Engineer: This site on Lentilactobacillus dihydrofolate reductase poses a mixed chemical problem: a binder has to cover a greasy cleft while accommodating the charged and polar groups in and around it.

The target sequence is MLAFIWAEDANGLIGANGQLPWHLPDDMHYFKETTMGNTIISGSKTFRSYNRPLPGRENIVVSHQTDFPTGVKVIPSIEQLCDLIAQNPDKQYIVTGGANLFAQLRSKVDRLYRTKIEAEFSGDTYMPAIDYSLFELSKSVVGVVDGKNKYPHTFEVFDRK

The starting binder, a 74-residue minibinder, is QFSYAAQYVRDDFFDANKDVALKLGYSEEEAKKKFNKFFDDYRKKYFGEKLKDKGYDEVMKAFRKAFEKHLKEQ

A model of the two together, with the target as the first chain:
């Protein structure tokens, strides 16, 4: 089963100069809880921006290159990645980015873990368009706004119909 | 190219190591600023080839030692 996880602002912004434009610790906690014990997938350029497999999760990188740190599983193409996912129907594979990998896989994704931030930021990277008419909102949890989590935010789960 | 995981790693390293800066008398805001600059330089130099055979926790320990040394040399 293929899933995406990301956070976006009111306009679908997901990044600025290789970073999140916001600081939202509860969203990072949500990322950890949601991905822990699952398989995570990133593109090669995206993975190299942090260049370290996350503990407690199987780490897959989609790349023709082989020079990745110990503990990374390298899959050379989207086609081979999709074949792997189809062969393991009881596993959840969660794409963590970047925008190119989201765009390449959006026609095949089964579940969306979206954090919607009700604020506008400046940046350069946007979530590729998703046809939400193909999905049902299955869970919506309003996040707590406090001294450390300063922006209104909602944790949403969408499942493909 | 941004990923959600990149921010997670940065935040995890900061949370695990901010005490090093706080013990030296930096405010949390100063600690974060110094950490971000040092983390970016350290990641570019070491996370690839030089530490490729080391696990996440081992890299965290190496980073902590280097960060403490860096702050003491300020």

Analyst: All structures and binding outcomes here are computed, not measured. The binder's first helix lies in the cleft, while its second helix and the following loop meet the rim near the target's R52.

Engineer: What is the verdict on the first candidate, Y4D/A6S?

Analyst: Strongly detrimental, by prediction. The binder's Y4 sits among the target's I5, W6, A7, L20, M28 and F31 and hydrogen-bonds to D27, while the binder's A6 rests against the target's S49 and Y50. The candidate has no reliable bound arrangement. Replacing a buried ring with an acid near another acid is a plausible cause, though A6S may contribute.

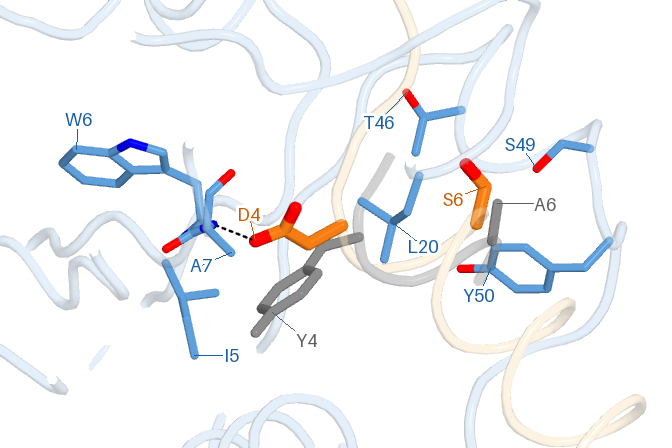
Y4D/A6S near the target's W6, L20 and Y50, with old side chains gray, new ones orange and target residues blue. Only one of the repeated predictions is pictured each time, with dashes for its possible hydrogen bonds; the text goes by what most predictions agree on, which may be fewer bonds.

Engineer: Is the K32T variant a stronger binder?

Analyst: Yes, it is predicted to be much stronger. The binder's K32, in the second helix, hydrogen-bonds to the target's H23. Threonine makes no lasting contact, but the binder's D11 takes over that bond and settles against the target's H23 and M28, while some hydrogen bonds to the target's backbone disappear. Removing the lysine may let the first helix seat better. This becomes the best design so far.

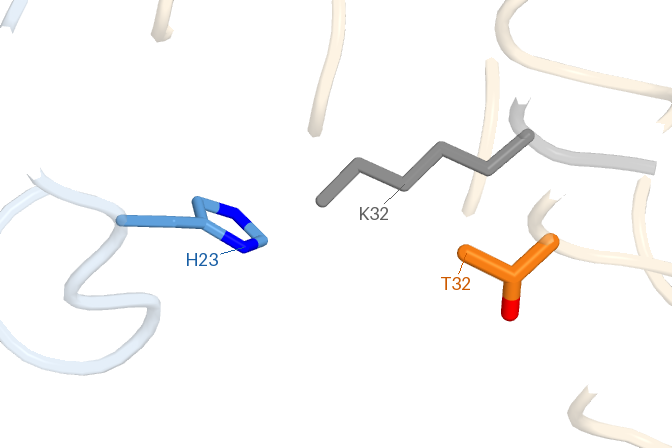
K32T beside the target's H23.

Engineer: I'm deciding whether to order D11Q/G55S. Does it bind better or worse than the best design so far?

Analyst: Better; predicted binding improves. Glutamine at binder position 11 gives up the target's H23 and lies against P25 and M28. Along the same helix, the binder's D12 gains a salt bridge to the target's K32, and D15 a hydrogen bond to the target's H29. In the binder's loop, S55 grazes the target's R52. A longer, neutral side chain may suit the nonpolar patch, but the edits share the credit, and both carry forward.

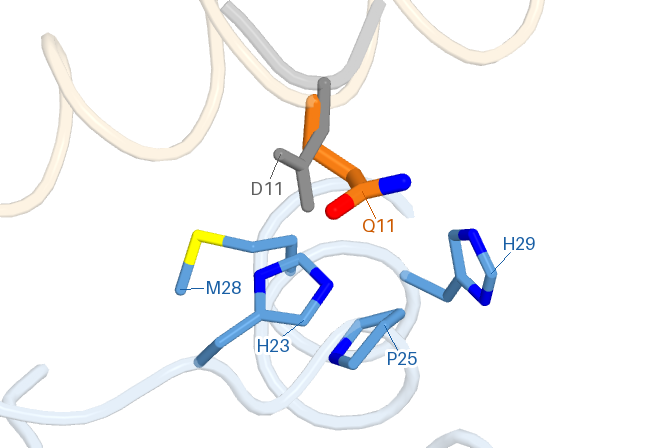
D11Q near the target's H23, P25, M28 and H29.

Engineer: True or false: compared with the best design so far, A5V/Y42K changes binding very little.

Analyst: False; modelled binding improves. Alanine at binder position 5 reaches only the target's Y50, whereas valine also meets F31, T46 and T96, which suggests it fills spare room in the cleft. Binder position 42 has no lasting contact as either residue, though an indirect effect is possible. Both edits join the best design so far.

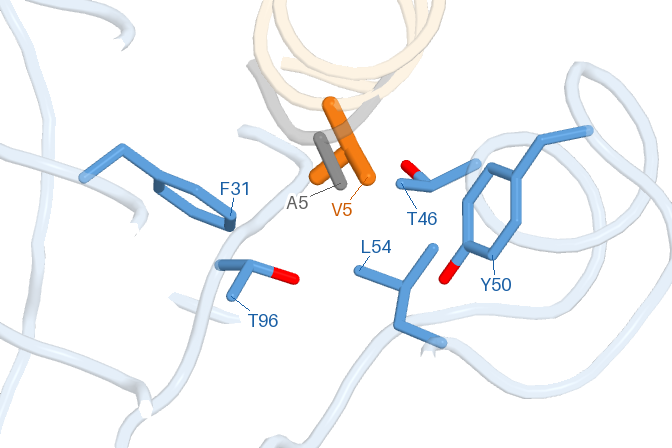
A5V among the target's F31, T46, Y50 and T96.

Engineer: Verdict on Y8D/Q11D?

Analyst: Strongly detrimental in the prediction. The binder's Y8 lies against the target's M28, F31, K32 and L54 and hydrogen-bonds to R57, and the binder's Q11 covers the target's P25. With both changed, no dependable binding mode emerges. An earlier design accommodates D11, so I suspect the loss of the ring.

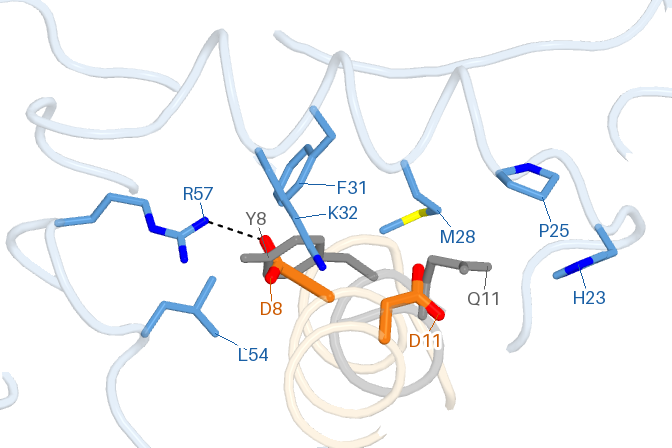
Y8D/Q11D near the target's P25, M28, F31 and R57.

Engineer: Does Q11M/E49T make a stronger binder?

Analyst: No, it is expected to be weaker. Methionine keeps the target's P25 and M28 and adds H29. Threonine removes the binder's E49 charge from near the target's acidic D67 and brushes N51. Both look harmless, so these contacts don't explain the drop, although the binder's Y56 does lose touch with the target's R52.

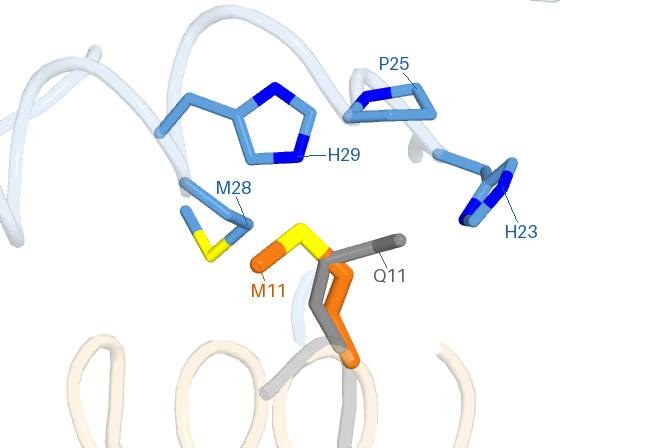
Q11M near the target's P25, M28 and H29.

Engineer: Suppose I order Q7L. Better or worse than the best design so far?

Analyst: Worse; predicted binding drops. The binder's Q7, in the first helix, spans the target's L20 and M28, while leucine keeps only L20. Reach seems to matter more here than greasiness.

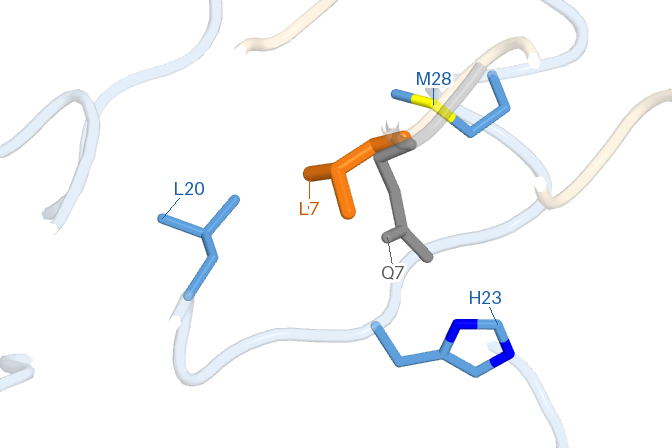
Q7L beside the target's L20 and M28.

Engineer: True or false: F2Q changes binding very little.

Analyst: True, as modelled. The binder's F2, at the start of the first helix, touches the target's G18, K45, T46 and S49. Glutamine covers less, but keeps the backbone hydrogen bond to T46 and adds one to S49, which may compensate. The best design so far keeps F2.

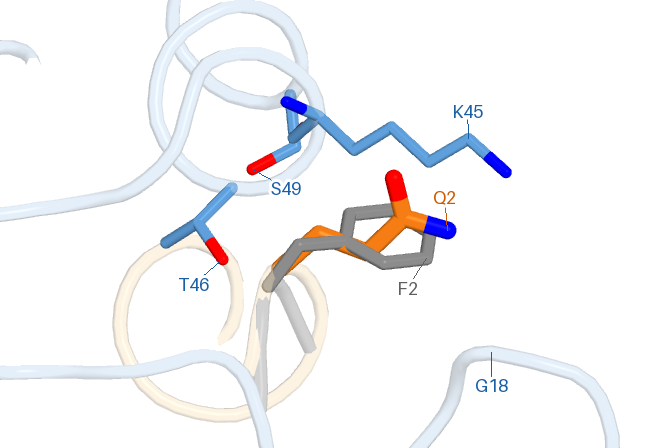
F2Q near the target's G18, K45, T46 and S49.

Engineer: And the verdict on S3G?

Analyst: Neutral, by prediction. The binder's S3 rests on the target's G18 and Q19, and glycine only skims that loop. The serine side chain apparently contributes little, but with no gain, it stays.

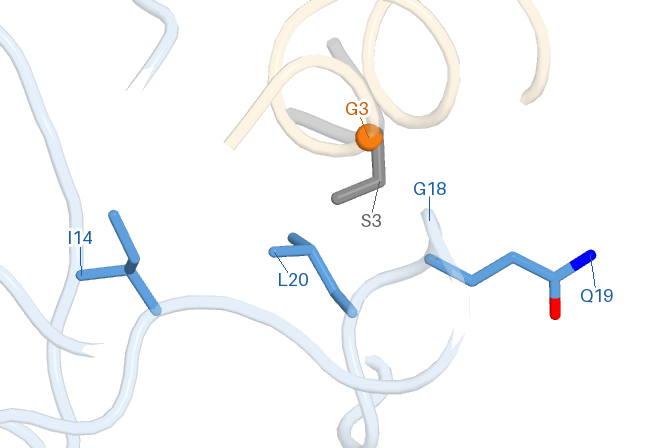
S3G beside the target's G18, Q19 and L20.

Engineer: Is Y4N/L51F stronger?

Analyst: No, its predicted binding is far weaker. Asparagine at binder position 4 retains only the target's L20 and F31, losing the cleft floor and the hydrogen bond to D27. Binder position 51 keeps its backbone bond to the target's R52, although the binder's G48 loses its bond to the target's N51. The emptied pocket is the likelier cause.

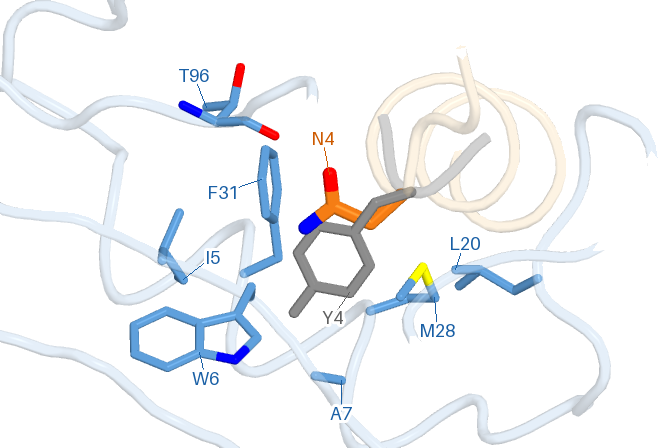
Y4N among the target's I5, W6, L20 and F31.

Engineer: If I order E49T/L51Q, does it bind better or worse than the best design so far?

Analyst: Neither; the prediction is about the same, so it isn't kept. Threonine again removes the acid near the target's D67, and the binder's Q51 holds the target's R52 through its backbone, as leucine does. Both loop side chains appear tolerant, which points toward methionine as the problem in Q11M/E49T.

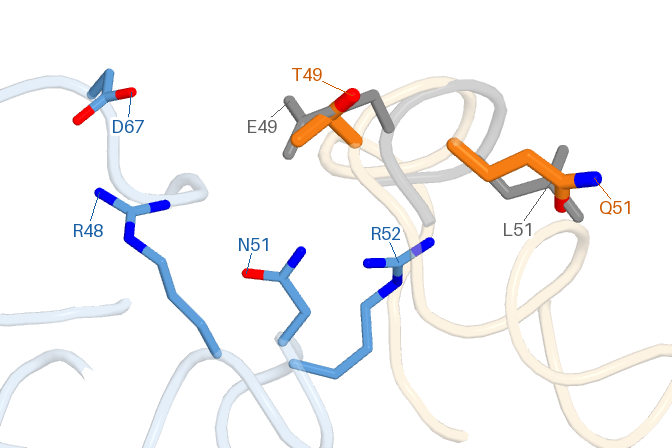
E49T/L51Q near the target's N51, R52 and D67.

Engineer: True or false: Y4V/E49N makes little difference.

Analyst: False; computed binding deteriorates. Valine touches the target's M28 and F31 but cannot reach the floor or bond to D27. The binder's N49 gains a hydrogen bond to the target's N51, yet the pair still loses. Position 4 probably needs length and a polar tip as well as a nonpolar body.

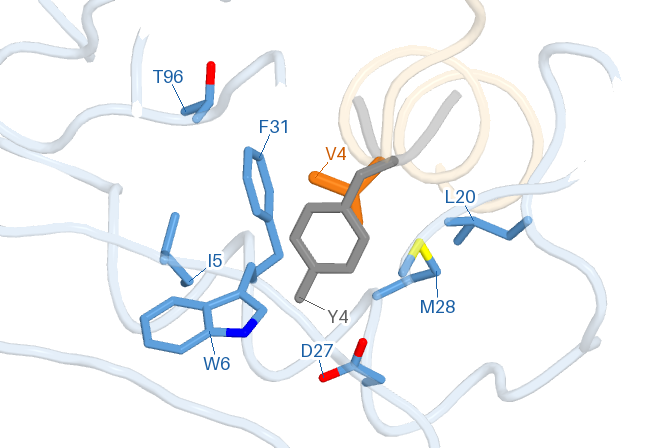
Y4V near the target's W6, D27, M28 and F31.

Engineer: What about the verdict on Q1T/E49M?

Analyst: Predicted to be neutral, and not carried forward. The binder's first residue trades the target's G98 for I14, and methionine at 49 lightly meets the target's R48, N51 and D67. Again, relieving the like-charge pairing brings no evident benefit.

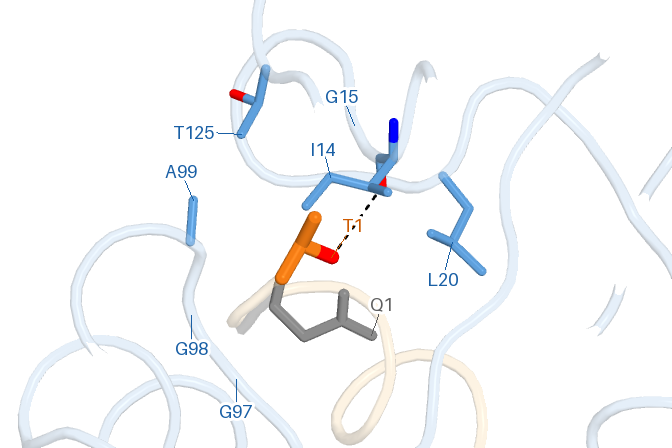
Q1T near the target's I14 and G98.

Engineer: Is V5A/Q11D a stronger binder?

Analyst: No, weaker in the model. Both edits restore starting residues. Alanine gives up the target's F31, T46 and T96, while aspartate returns to H23 and leaves P25. The salt bridge from the binder's D12 to the target's K32 also goes. That supports the value of V5 and Q11 together, without separating them.

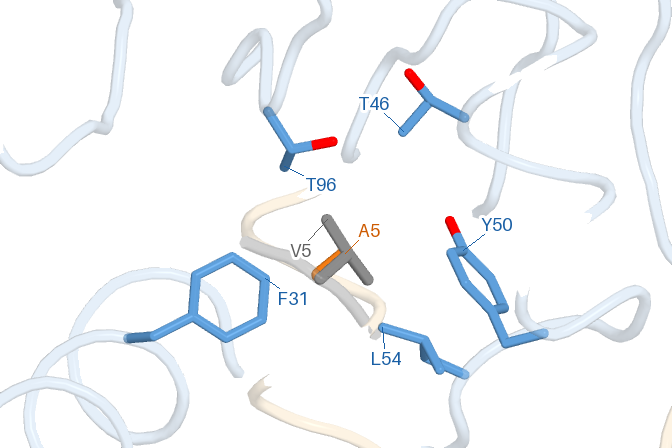
V5A among the target's F31, T46, Y50 and T96.

Engineer: I'm considering ordering Q11R/F47P. Better or worse than the best design so far?

Analyst: Much worse; expected binding falls sharply. Arginine keeps the target's P25 and M28 and hydrogen-bonds to H23. Proline, at the end of the binder's second helix, loses phenylalanine's contact with the target's Y50, and the neighboring binder Y46 loses its backbone bond to the target's R52. Proline may distort this segment, but arginine could share the blame.

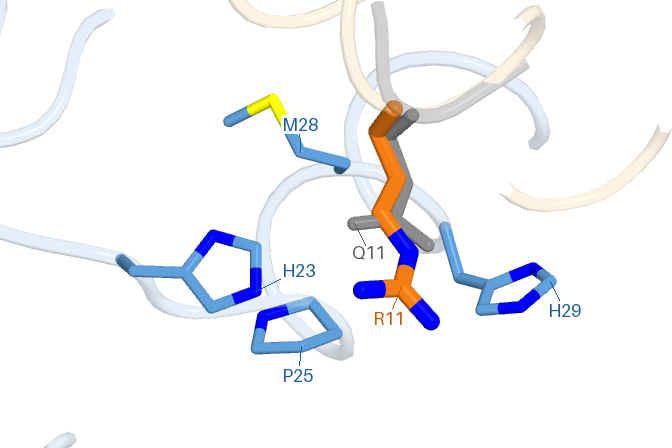
Q11R near the target's H23, P25 and M28.

Engineer: True or false: S3L leaves binding nearly unchanged.

Analyst: True, by prediction. Leucine touches the target's G18 and Q19 just as serine does. With glycine also tolerated, size seems unimportant here, and S3 remains.

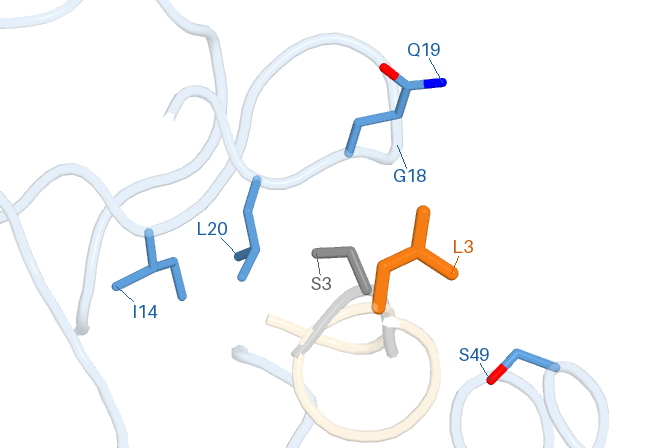
S3L beside the target's G18 and Q19.

Engineer: Verdict on F2T/K54N?

Analyst: Strongly detrimental, as computed. Threonine keeps the target's K45 and T46 but loses G18, S49 and the backbone bond to T46. Asparagine loses the backbone bond that the binder's K54 makes to the target's R52. The binder's Y46, G48 and L51 lose their backbone bonds to that rim too, and new links from its D12 and Y56 to the target's R52 don't make up the loss. Since F2Q is tolerated, I suspect a rearranged loop, though F2T isn't cleared.

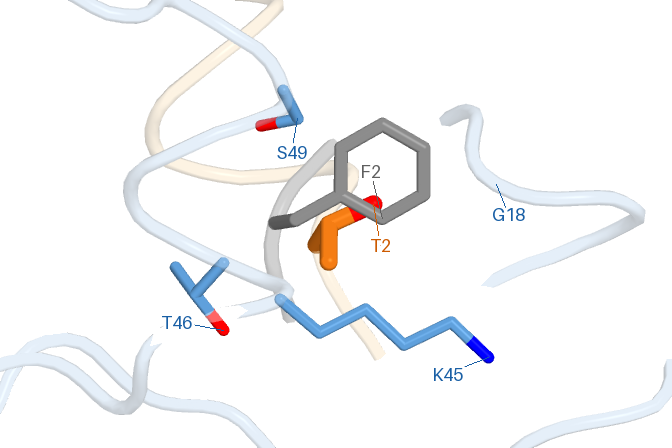
F2T near the target's G18, K45, T46 and S49.

Engineer: Is the Q11Y variant stronger?

Analyst: No, it is predicted to be weaker. Tyrosine keeps the target's P25 and M28 and adds H29, but the binder's D15 loses its hydrogen bond to H29, and its G48 the bond to the target's N51. As with methionine, extra contact with H29 brings no gain; the ring may crowd out a useful polar interaction.

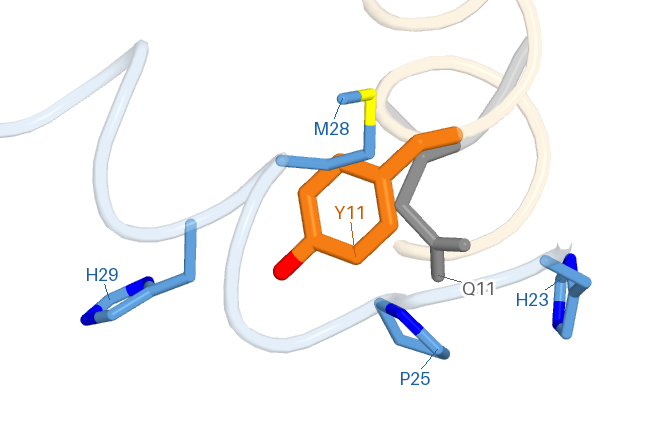
Q11Y near the target's P25, M28 and H29.

Engineer: Which design comes out best overall?

Analyst: The one carrying A5V/D11Q/K32T/Y42K/G55S. It is predicted to bind far better than the start, with a confidently modelled interface.

Its sequence is QFSYVAQYVRQDFFDANKDVALKLGYSEEEATKKFNKFFDDKRKKYFGEKLKDKSYDEVMKAFRKAFEKHLKEQ

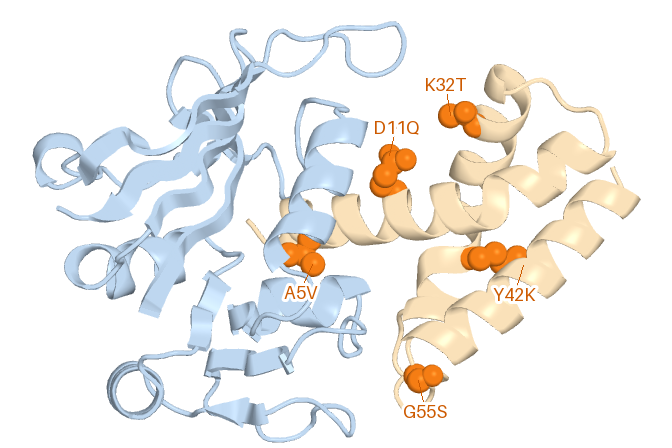
The whole final complex, with the target pale blue, the binder pale orange and side chains that differ from the start as orange spheres.

Engineer: So what does this target want from a binder?

Analyst: The predictions favor a first helix anchored by tyrosines at binder positions 4 and 8, whose rings cover nonpolar surface and whose hydroxyls can reach the target's D27 and R57. Around them, they favor valine at 5 and glutamine at 7 and 11, with the binder's D12 and D15 meeting the target's K32 and H29. Threonine is preferred to lysine at binder position 32. The other foothold is the binder's F47 against the target's Y50, followed by a loop whose backbone holds the target's N51 and R52.

Binder positions 1, 3, 49 and 51 look permissive, and 2 accepts glutamine. The predictions argue against leucine at 7 and tyrosine at 11. With less certainty, because those edits come in pairs, they also argue against small or acidic replacements for the anchoring tyrosines, methionine at 11, and changes such as F47P or K54N that may disturb the backbone along the rim.